Scientist: The starting design is a nanobody against a DUF551 domain-containing protein from Aggregatibacter actinomycetemcomitans.

The target sequence is: MAKNNGWIKCSDRLPENWSEVLFAIKTSESESGWLIRTGSYFDDGLEFCSFDGVQFEGVTHWKPLPKPPIDYLL

The nanobody sequence is: EVQLVESGGGLVQPGRSLTLSCAASGSSFSGIIMGWYRQAPGKQRELVAAIARRSTIYADSVKGRFTISRDNAKNSIYLQMNSLRPEDTALYYCARILSFVVGEIYWGQGTQVTVSS

Predicted complex (target, then binder):
Amino acid sequence: MAKNNGWIKCSDRLPENWSEVLFAIKTSESESGWLIRTGSYFDDGLEFCSFDGVQFEGVTHWKPLPKPPIDYLL
Amino acid sequence: EVQLVESGGGLVQPGRSLTLSCAASGSSFSGIIMGWYRQAPGKQRELVAAIARRSTIYADSVKGRFTISRDNAKNSIYLQMNSLRPEDTALYYCARILSFVVGEIYWGQGTQVTVSS
Repeated sequence: MAKNNGWIKCSDRLPENWSEVLFAIKTSESESGWLIRTGSYFDDGLEFCSFDGVQFEGVTHWKPLPKPPIDYLL
Repeated sequence: EVQLVESGGGLVQPGRSLTLSCAASGSSFSGIIMGWYRQAPGKQRELVAAIARRSTIYADSVKGRFTISRDNAKNSIYLQMNSLRPEDTALYYCARILSFVVGEIYWGQGTQVTVSS
């Protein structure tokens, strides 16, 4: 069983430079209380960016991208 | 629609230099990872260098010899290739890289670099 549904706090550990990740920001604007995006992490001033290049402030949690489905190969 | 136009390839002797250029047209450029791949005959296409906003990565075989840079005002990236070797011979592709893991990469047509005595 993965603790915290596999989410890692940025205060505990940041991703490696150039990592592609899911990242999460606390928000009152969604039913879940979270904004979740995919993108990249860069350690040269911080940052979580969506793949289309939008930088996000206030990211508190991240996790590795899930592996792709394999049932297409079966 | 984004189009990538490479230039600067050619035939050069070992030890010489070339600069490759790639102009991108279309939407905003500044937040997108750009890079250079190359494909030698009989080999798979491989990453040579990539640049995010400022952070760069290089293949080990080119570190210290090649430098990637970008000019966001001109929507362009450059590859300065110094101390060229015969093993650098390949078709060089400019790439707009959205994701390495997903493999969402847009390619240019390629420019040939040949390093031969």

How does it sit on the target?

Colleague: The structures, and every verdict on binding, are computed rather than measured. Residues are numbered sequentially along each chain, without an antibody scheme.

The binder gathers around the target's Trp18, touching it with Ile33 from CDR1, Ala50, Ala52, Ser55 and Ile57 from CDR2, and Phe100 from CDR3. Ile33 and Ala52 also meet target Phe42. Ser55 hydrogen-bonds to target Asn17, Trp18 and Asp44, and binder Arg53 forms a salt bridge with target Glu47. In CDR3, Ser99 and the backbones of Phe100 and Val101 hydrogen-bond to target Glu20. This design is our first template, meaning the best so far, on which each swap is made and judged.

Scientist: Is the R53S variant worse at binding than the template?

Colleague: No, it is predicted to be equivalent. Serine gives up the CDR2 salt bridge and only grazes target Glu47 and Gln55, so that bridge seems dispensable in this template. Arg53 stays.

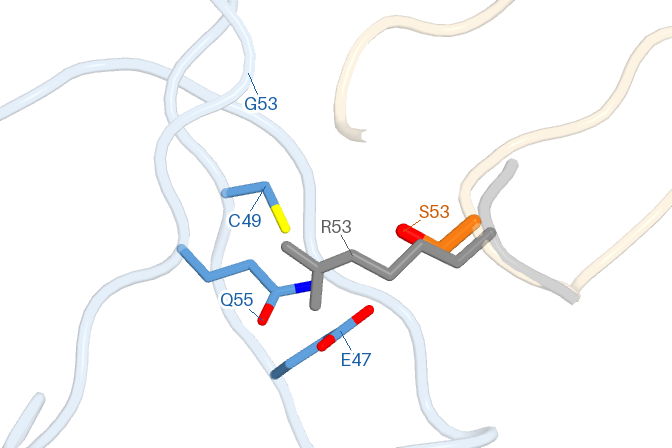
R53S near target Glu47 and Gln55, with the old side chain gray, the new one orange and target residues blue. Here and below, any dashes link polar atoms that lie close in one sampled model; only those that persist from model to model count as bonds in the text.

Scientist: After R53Q, does binding go down?

Colleague: No, modelled binding stays level, and the template is unchanged. Glutamine also loses the bridge to Glu47, but rests against target Leu46, which may offer some compensation.

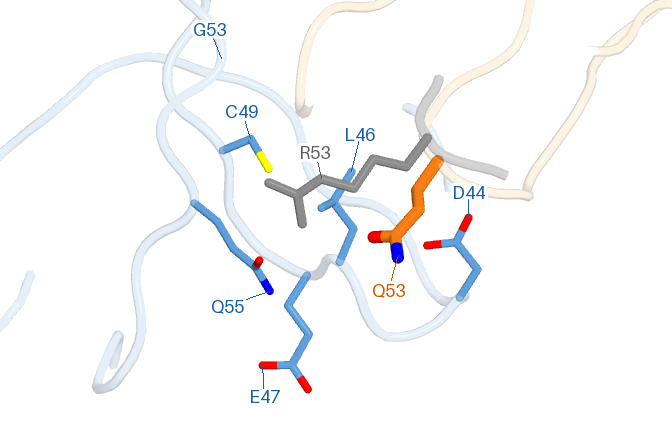
R53Q beside target Leu46 and Glu47.

Scientist: What does I33D do to affinity?

Colleague: It lowers predicted affinity sharply. Ile33 in CDR1 lies against target Trp18 and Phe42. The variant cannot be placed reliably, so its contacts are unknown, but burying a carboxylate against these aromatic rings would probably be costly.

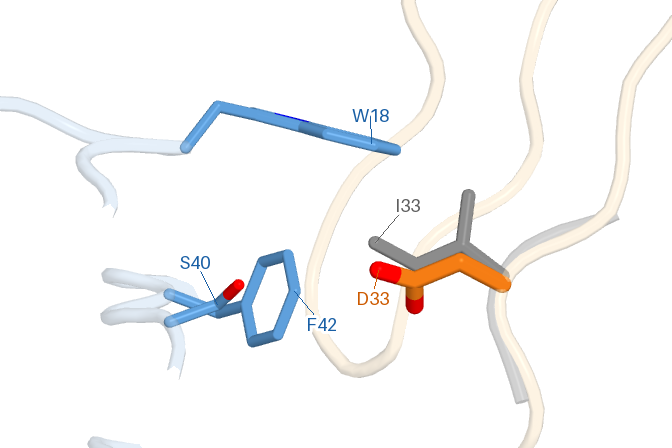
I33D laid onto the template's pose, with target Trp18, Ser40 and Phe42.

Scientist: Is V101L something I'd regret ordering?

Colleague: No, it is expected to improve binding. Valine in CDR3 touches target Glu20 and Leu65. Leucine keeps the backbone hydrogen bond to Glu20 and lies against Leu65 and Pro68, so its extra reach seems to suit that nonpolar stretch of target loop. Leu101 joins the template.

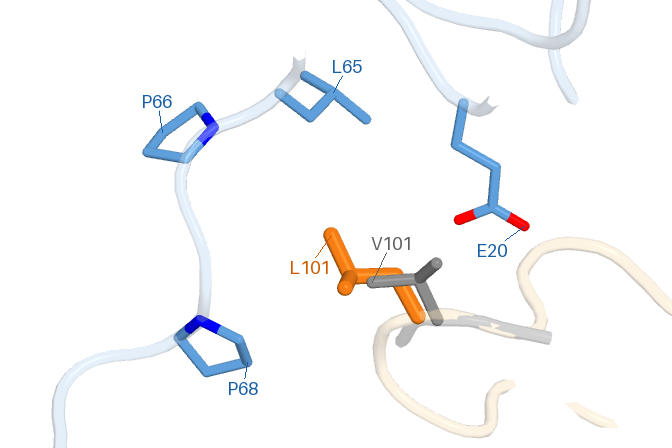
V101L with target Glu20, Leu65 and Pro68.

Scientist: Is complex formation favoured or disfavoured by I57K?

Colleague: Favoured, by the prediction, and Lys57 is carried forward. Both side chains at this CDR2 position lean on target Trp18. Meanwhile, binder Ser55 loses its hydrogen bonds to Trp18 and Asp44, and Ser99 comes off target Phe51. Lysine's long chain and positive charge can suit an aromatic ring, but the contacts alone don't explain the gain.

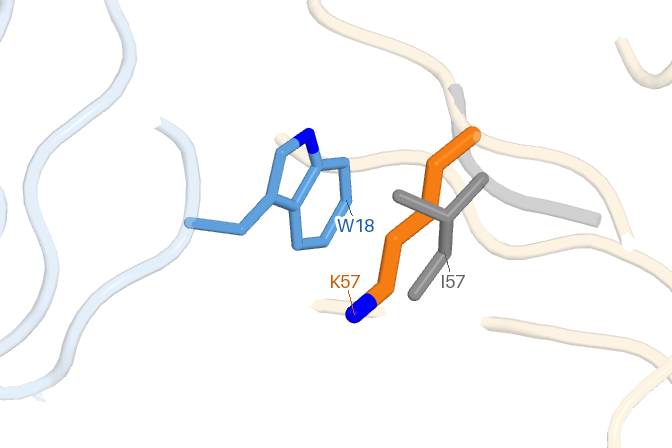
I57K beside target Trp18.

Scientist: Does the S55Y variant bind worse than the template?

Colleague: Yes, it is predicted to be far worse. Ser55 in CDR2 now nestles against target Trp18 and Phe42. Tyrosine reaches Phe42, Asp44, Gly45 and Glu47, even hydrogen-bonding to the last, but it leaves Trp18, and binder Ile33 loses Phe42. The added contacts apparently cannot repay the disturbance around the aromatic pair.

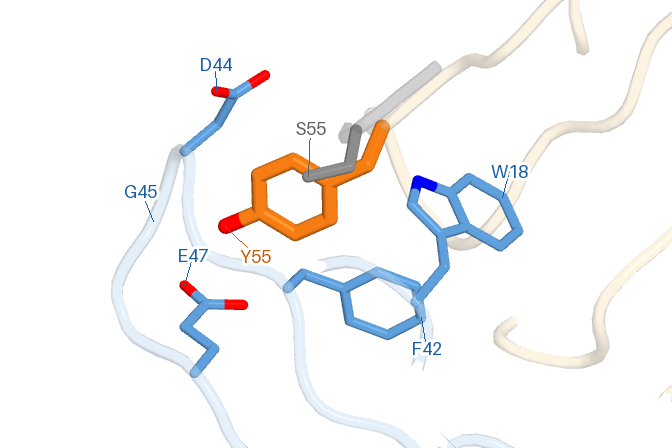
S55Y among target Trp18, Phe42, Asp44, Gly45 and Glu47.

Scientist: Does binding fall with F100Y?

Colleague: Yes, computed binding falls steeply. This CDR3 residue keeps its backbone hydrogen bond to target Glu20 but no longer presses on Trp18, although binder Ser99 regains target Phe51. The added hydroxyl may not fit where the phenylalanine ring sits.

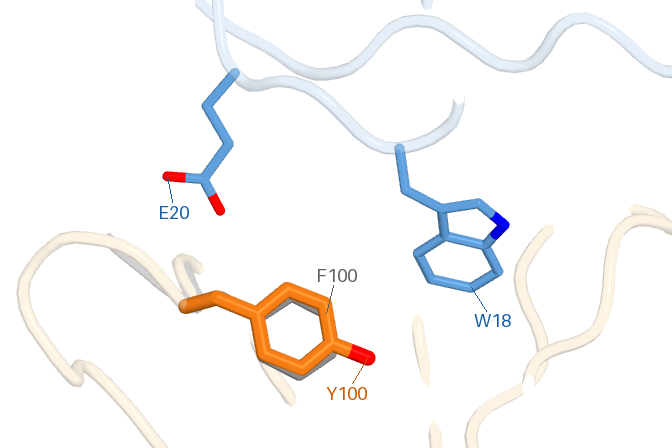
F100Y with target Trp18 and Glu20.

Scientist: How does R54K affect affinity?

Colleague: It lowers the predicted affinity. In this template, Arg54 of CDR2 forms a salt bridge with target Glu47, whereas lysine rests on Asp44. Binder Ile32 also loses target Asp52, while Ser99 picks up Phe51. Positive charge alone seems insufficient, perhaps because the bridge needs arginine's reach and broad tip.

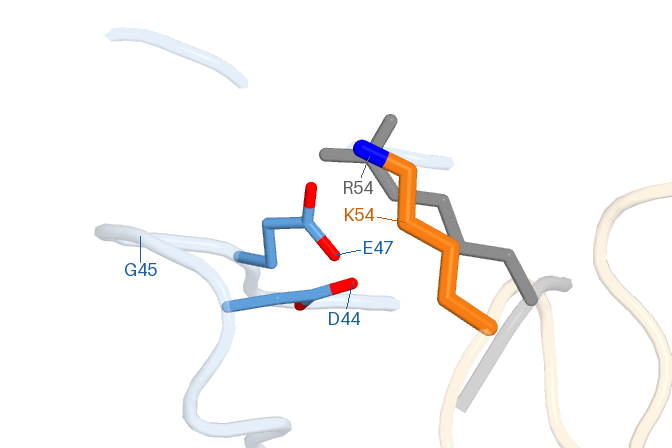
R54K near target Asp44, Gly45 and Glu47.

Scientist: Would I regret ordering S99T?

Colleague: Not really, as expected binding is unchanged. This CDR3 swap trades serine's hydrogen bond to target Glu20 for contact with Phe51, plausibly through the extra methyl group. The two may roughly cancel, and the template keeps Ser99.

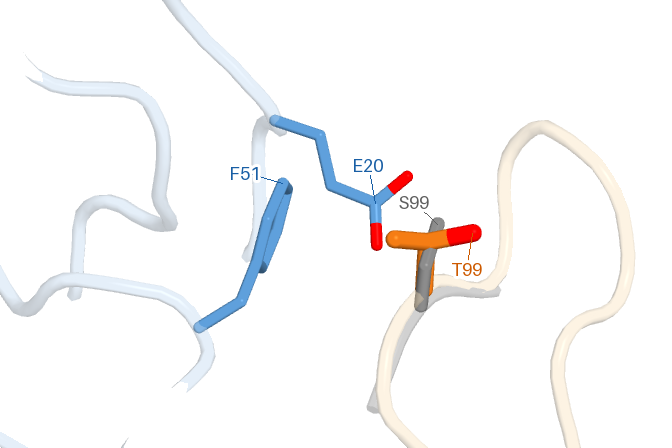
S99T with target Glu20 and Phe51.

Scientist: Does F100M favour or disfavour the complex?

Colleague: Neither, in the model, so Phe100 stays. Methionine preserves both the contact with target Trp18 and the backbone bond to Glu20, though binder Ile32 slips off target Asp52. Taken with tyrosine, this suggests that nonpolar contact with Trp18 matters more than having a ring.

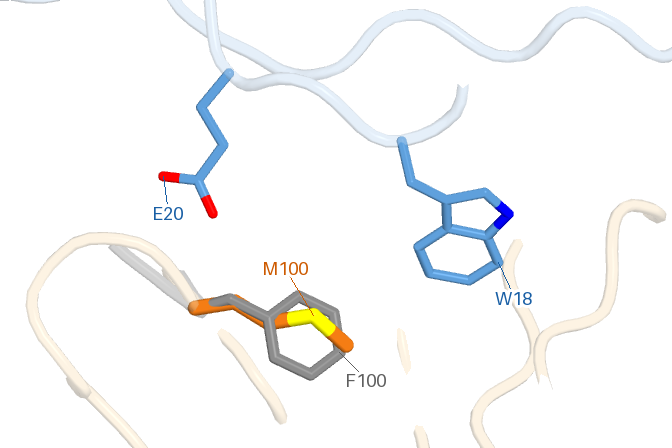
F100M beside target Trp18 and Glu20.

Scientist: Is the R53D variant a weaker binder than the template?

Colleague: Yes, it is predicted to be weaker. Aspartate settles against target Leu46, and both position 53 and its neighbour Arg54 lose their salt bridges to Glu47. Binder Ser55 gains hydrogen bonds to target Asn17 and Trp18, and Ser99 touches Phe51, without making up the loss. A negative charge probably sits poorly beside this acidic patch.

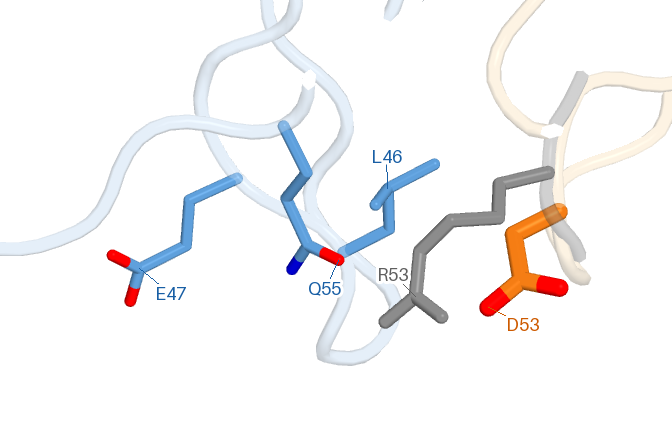
R53D near target Leu46, Glu47 and Gln55.

Scientist: After A52L, does binding drop?

Colleague: Yes, modelled binding drops a long way. The small CDR2 alanine fits against target Trp18 and Phe42, while leucine leaves Trp18 and meets Phe42, Leu46 and Cys49. Binder Ile33 loses Phe42, and Arg53 and Arg54 both lose their bridges to Glu47. Arg53 finds Leu46, and Ser55 gains hydrogen bonds to Trp18 and Asp44, which suggests that the extra bulk forces the loop into a poorer arrangement.

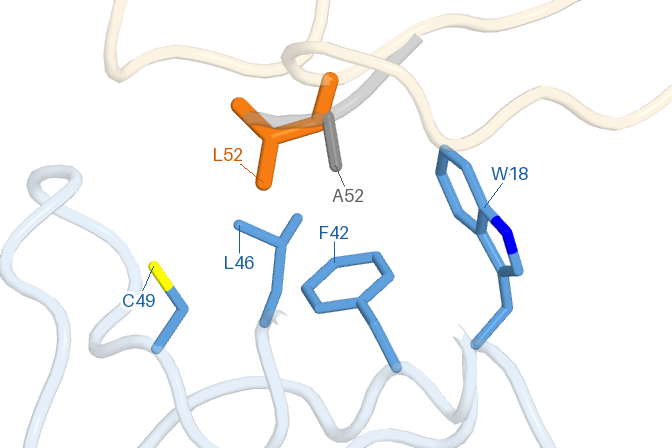
A52L among target Trp18, Phe42, Leu46 and Cys49.

Scientist: What does L98V do to affinity?

Colleague: It raises the computed affinity, and Val98 enters the template. Leucine at this CDR3 position only brushes target Phe51, whereas valine sits against it. Binder Ser99 now touches Phe51 too, Arg96 hydrogen-bonds to its backbone, and Arg54 meets target Asp44, though Ile32 loses Asp52. The shorter side chain may let CDR3 settle closer to the target loop.

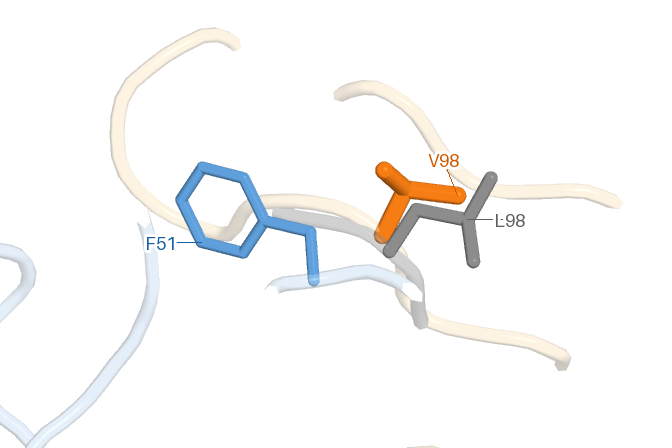
L98V beside target Phe51.

Scientist: Is K57V a swap I'd regret ordering?

Colleague: Probably, because predicted binding gets worse. Valine still touches target Trp18 from CDR2, binder Ser55 regains a hydrogen bond to Trp18, and Arg53 adds contact with target Gln55. None of that explains the decline. Since lysine beats both isoleucine and valine, its charge or unbranched shape may matter.

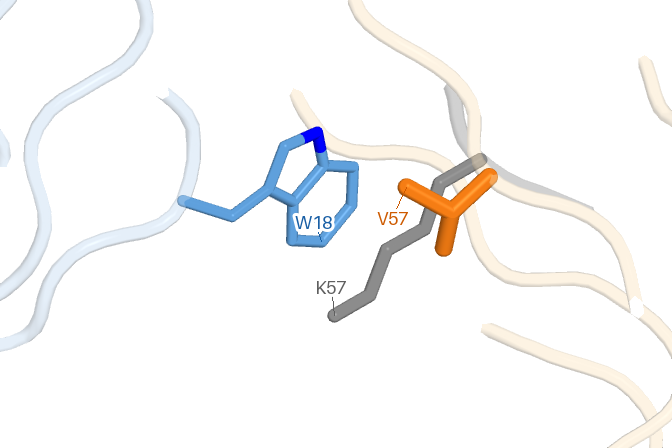
K57V next to target Trp18.

Scientist: Is complex formation helped or hindered by I32L?

Colleague: Neither, according to the prediction. Ile32 in CDR1 only skims target Asp52 and Gly53, and leucine makes fuller contact with Asp52. A hydrocarbon against that acidic loop residue seems to add little, so Ile32 remains.

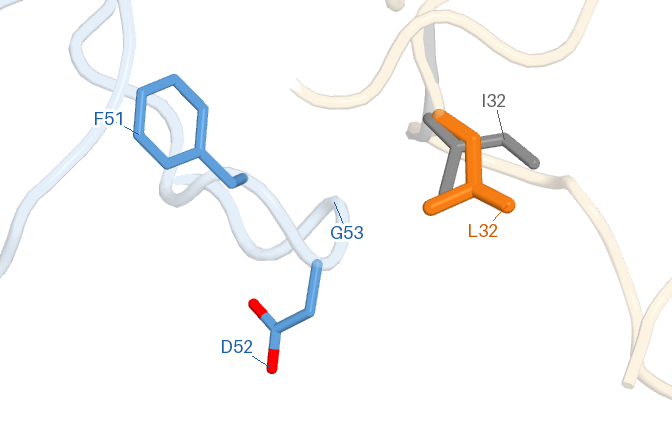
I32L near target Phe51, Asp52 and Gly53.

Scientist: Is the R53T variant worse at binding than the template?

Colleague: Yes, much worse in the model. Arg53 here both lies against target Glu47 and forms a salt bridge with it. Threonine makes no lasting contact, and binder Arg54 loses target Asp44. Serine and glutamine shed the bridge harmlessly in the starting design, so either this template depends more on Arg53 or threonine's branched shape disturbs CDR2. These variants cannot separate the two.

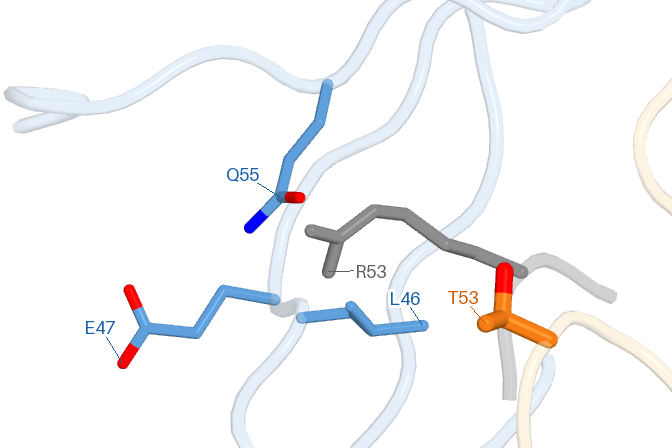
R53T with target Leu46, Glu47 and Gln55.

Scientist: Does binding go down with S99D?

Colleague: Yes, it is predicted to go down greatly. Aspartate keeps this CDR3 position against target Phe51, but replaces serine's hydrogen bond to Glu20 with a negative charge close to that carboxylate. Repulsion is the likely cause.

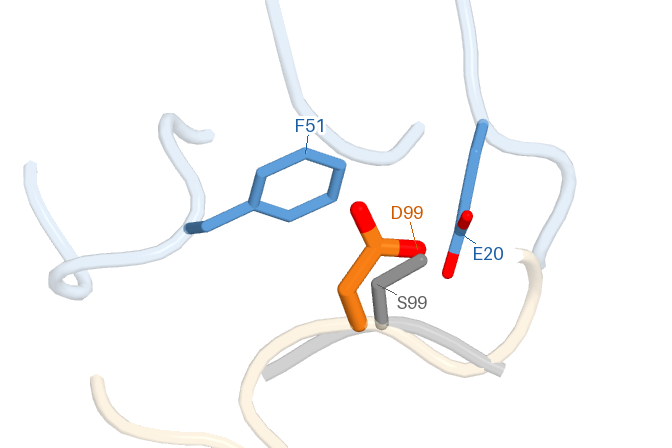
S99D beside target Glu20 and Phe51.

Scientist: What effect does S99Y have on affinity?

Colleague: It lowers expected affinity by a wide margin. Tyrosine still touches target Phe51 but loses the Glu20 hydrogen bond, while binder Leu101 comes off target Leu65 and Arg54 off Asp44. Threonine tolerates losing that bond in an earlier template, so bulk is the more plausible problem.

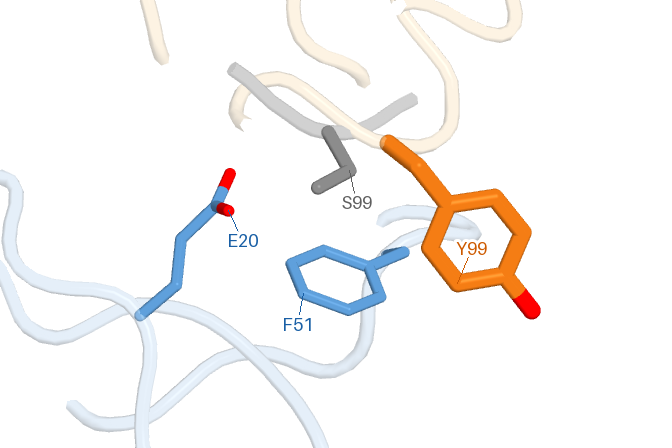
S99Y near target Glu20 and Phe51.

Scientist: Which variant ranks best overall?

Colleague: The one carrying V101L, I57K and L98V. It is predicted to bind far better than the starting design, with moderate confidence in the modelled interface.

Its sequence is: EVQLVESGGGLVQPGRSLTLSCAASGSSFSGIIMGWYRQAPGKQRELVAAIARRSTKYADSVKGRFTISRDNAKNSIYLQMNSLRPEDTALYYCARIVSFLVGEIYWGQGTQVTVSS

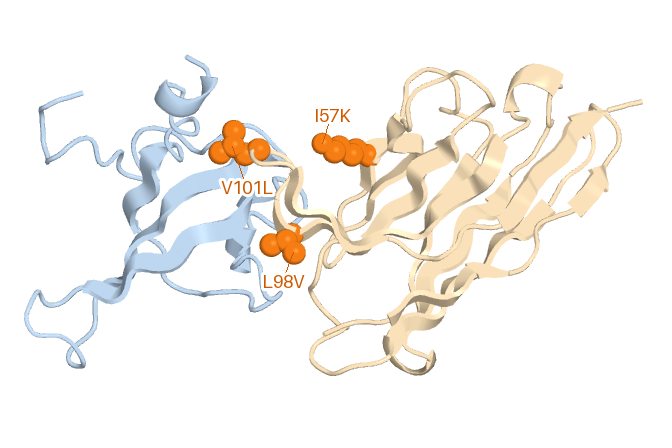
The whole final complex, with the target pale blue, the binder pale orange and side chains that differ from the start as orange spheres.

Scientist: So what does this target want from a binder?

Colleague: The predictions favour a close fit around target Trp18 and Phe42. On the binder, that means nonpolar Ile33, small residues at 52 and 55, phenylalanine or methionine at 100, and lysine over isoleucine or valine at 57. Ala50 also touches Trp18, but no variant tests it.

In CDR3, they favour valine at 98 and serine or threonine at 99 against target Phe51, backbone hydrogen bonds from 100 and 101 to target Glu20, and leucine at 101 against Leu65. In the final design, binder Val102 covers target Pro68. Facing the target's acidic Asp44 and Glu47, arginine is preferred to lysine at 54 and is the safest choice at 53, although the starting design tolerates serine or glutamine there.

They disfavour aspartate at 33, 53 or 99, bulky side chains at 52, 55 or 99, tyrosine at 100, and threonine at 53. Even when it brings new contacts, every swap that takes its own residue off Trp18 comes with a large predicted loss of binding.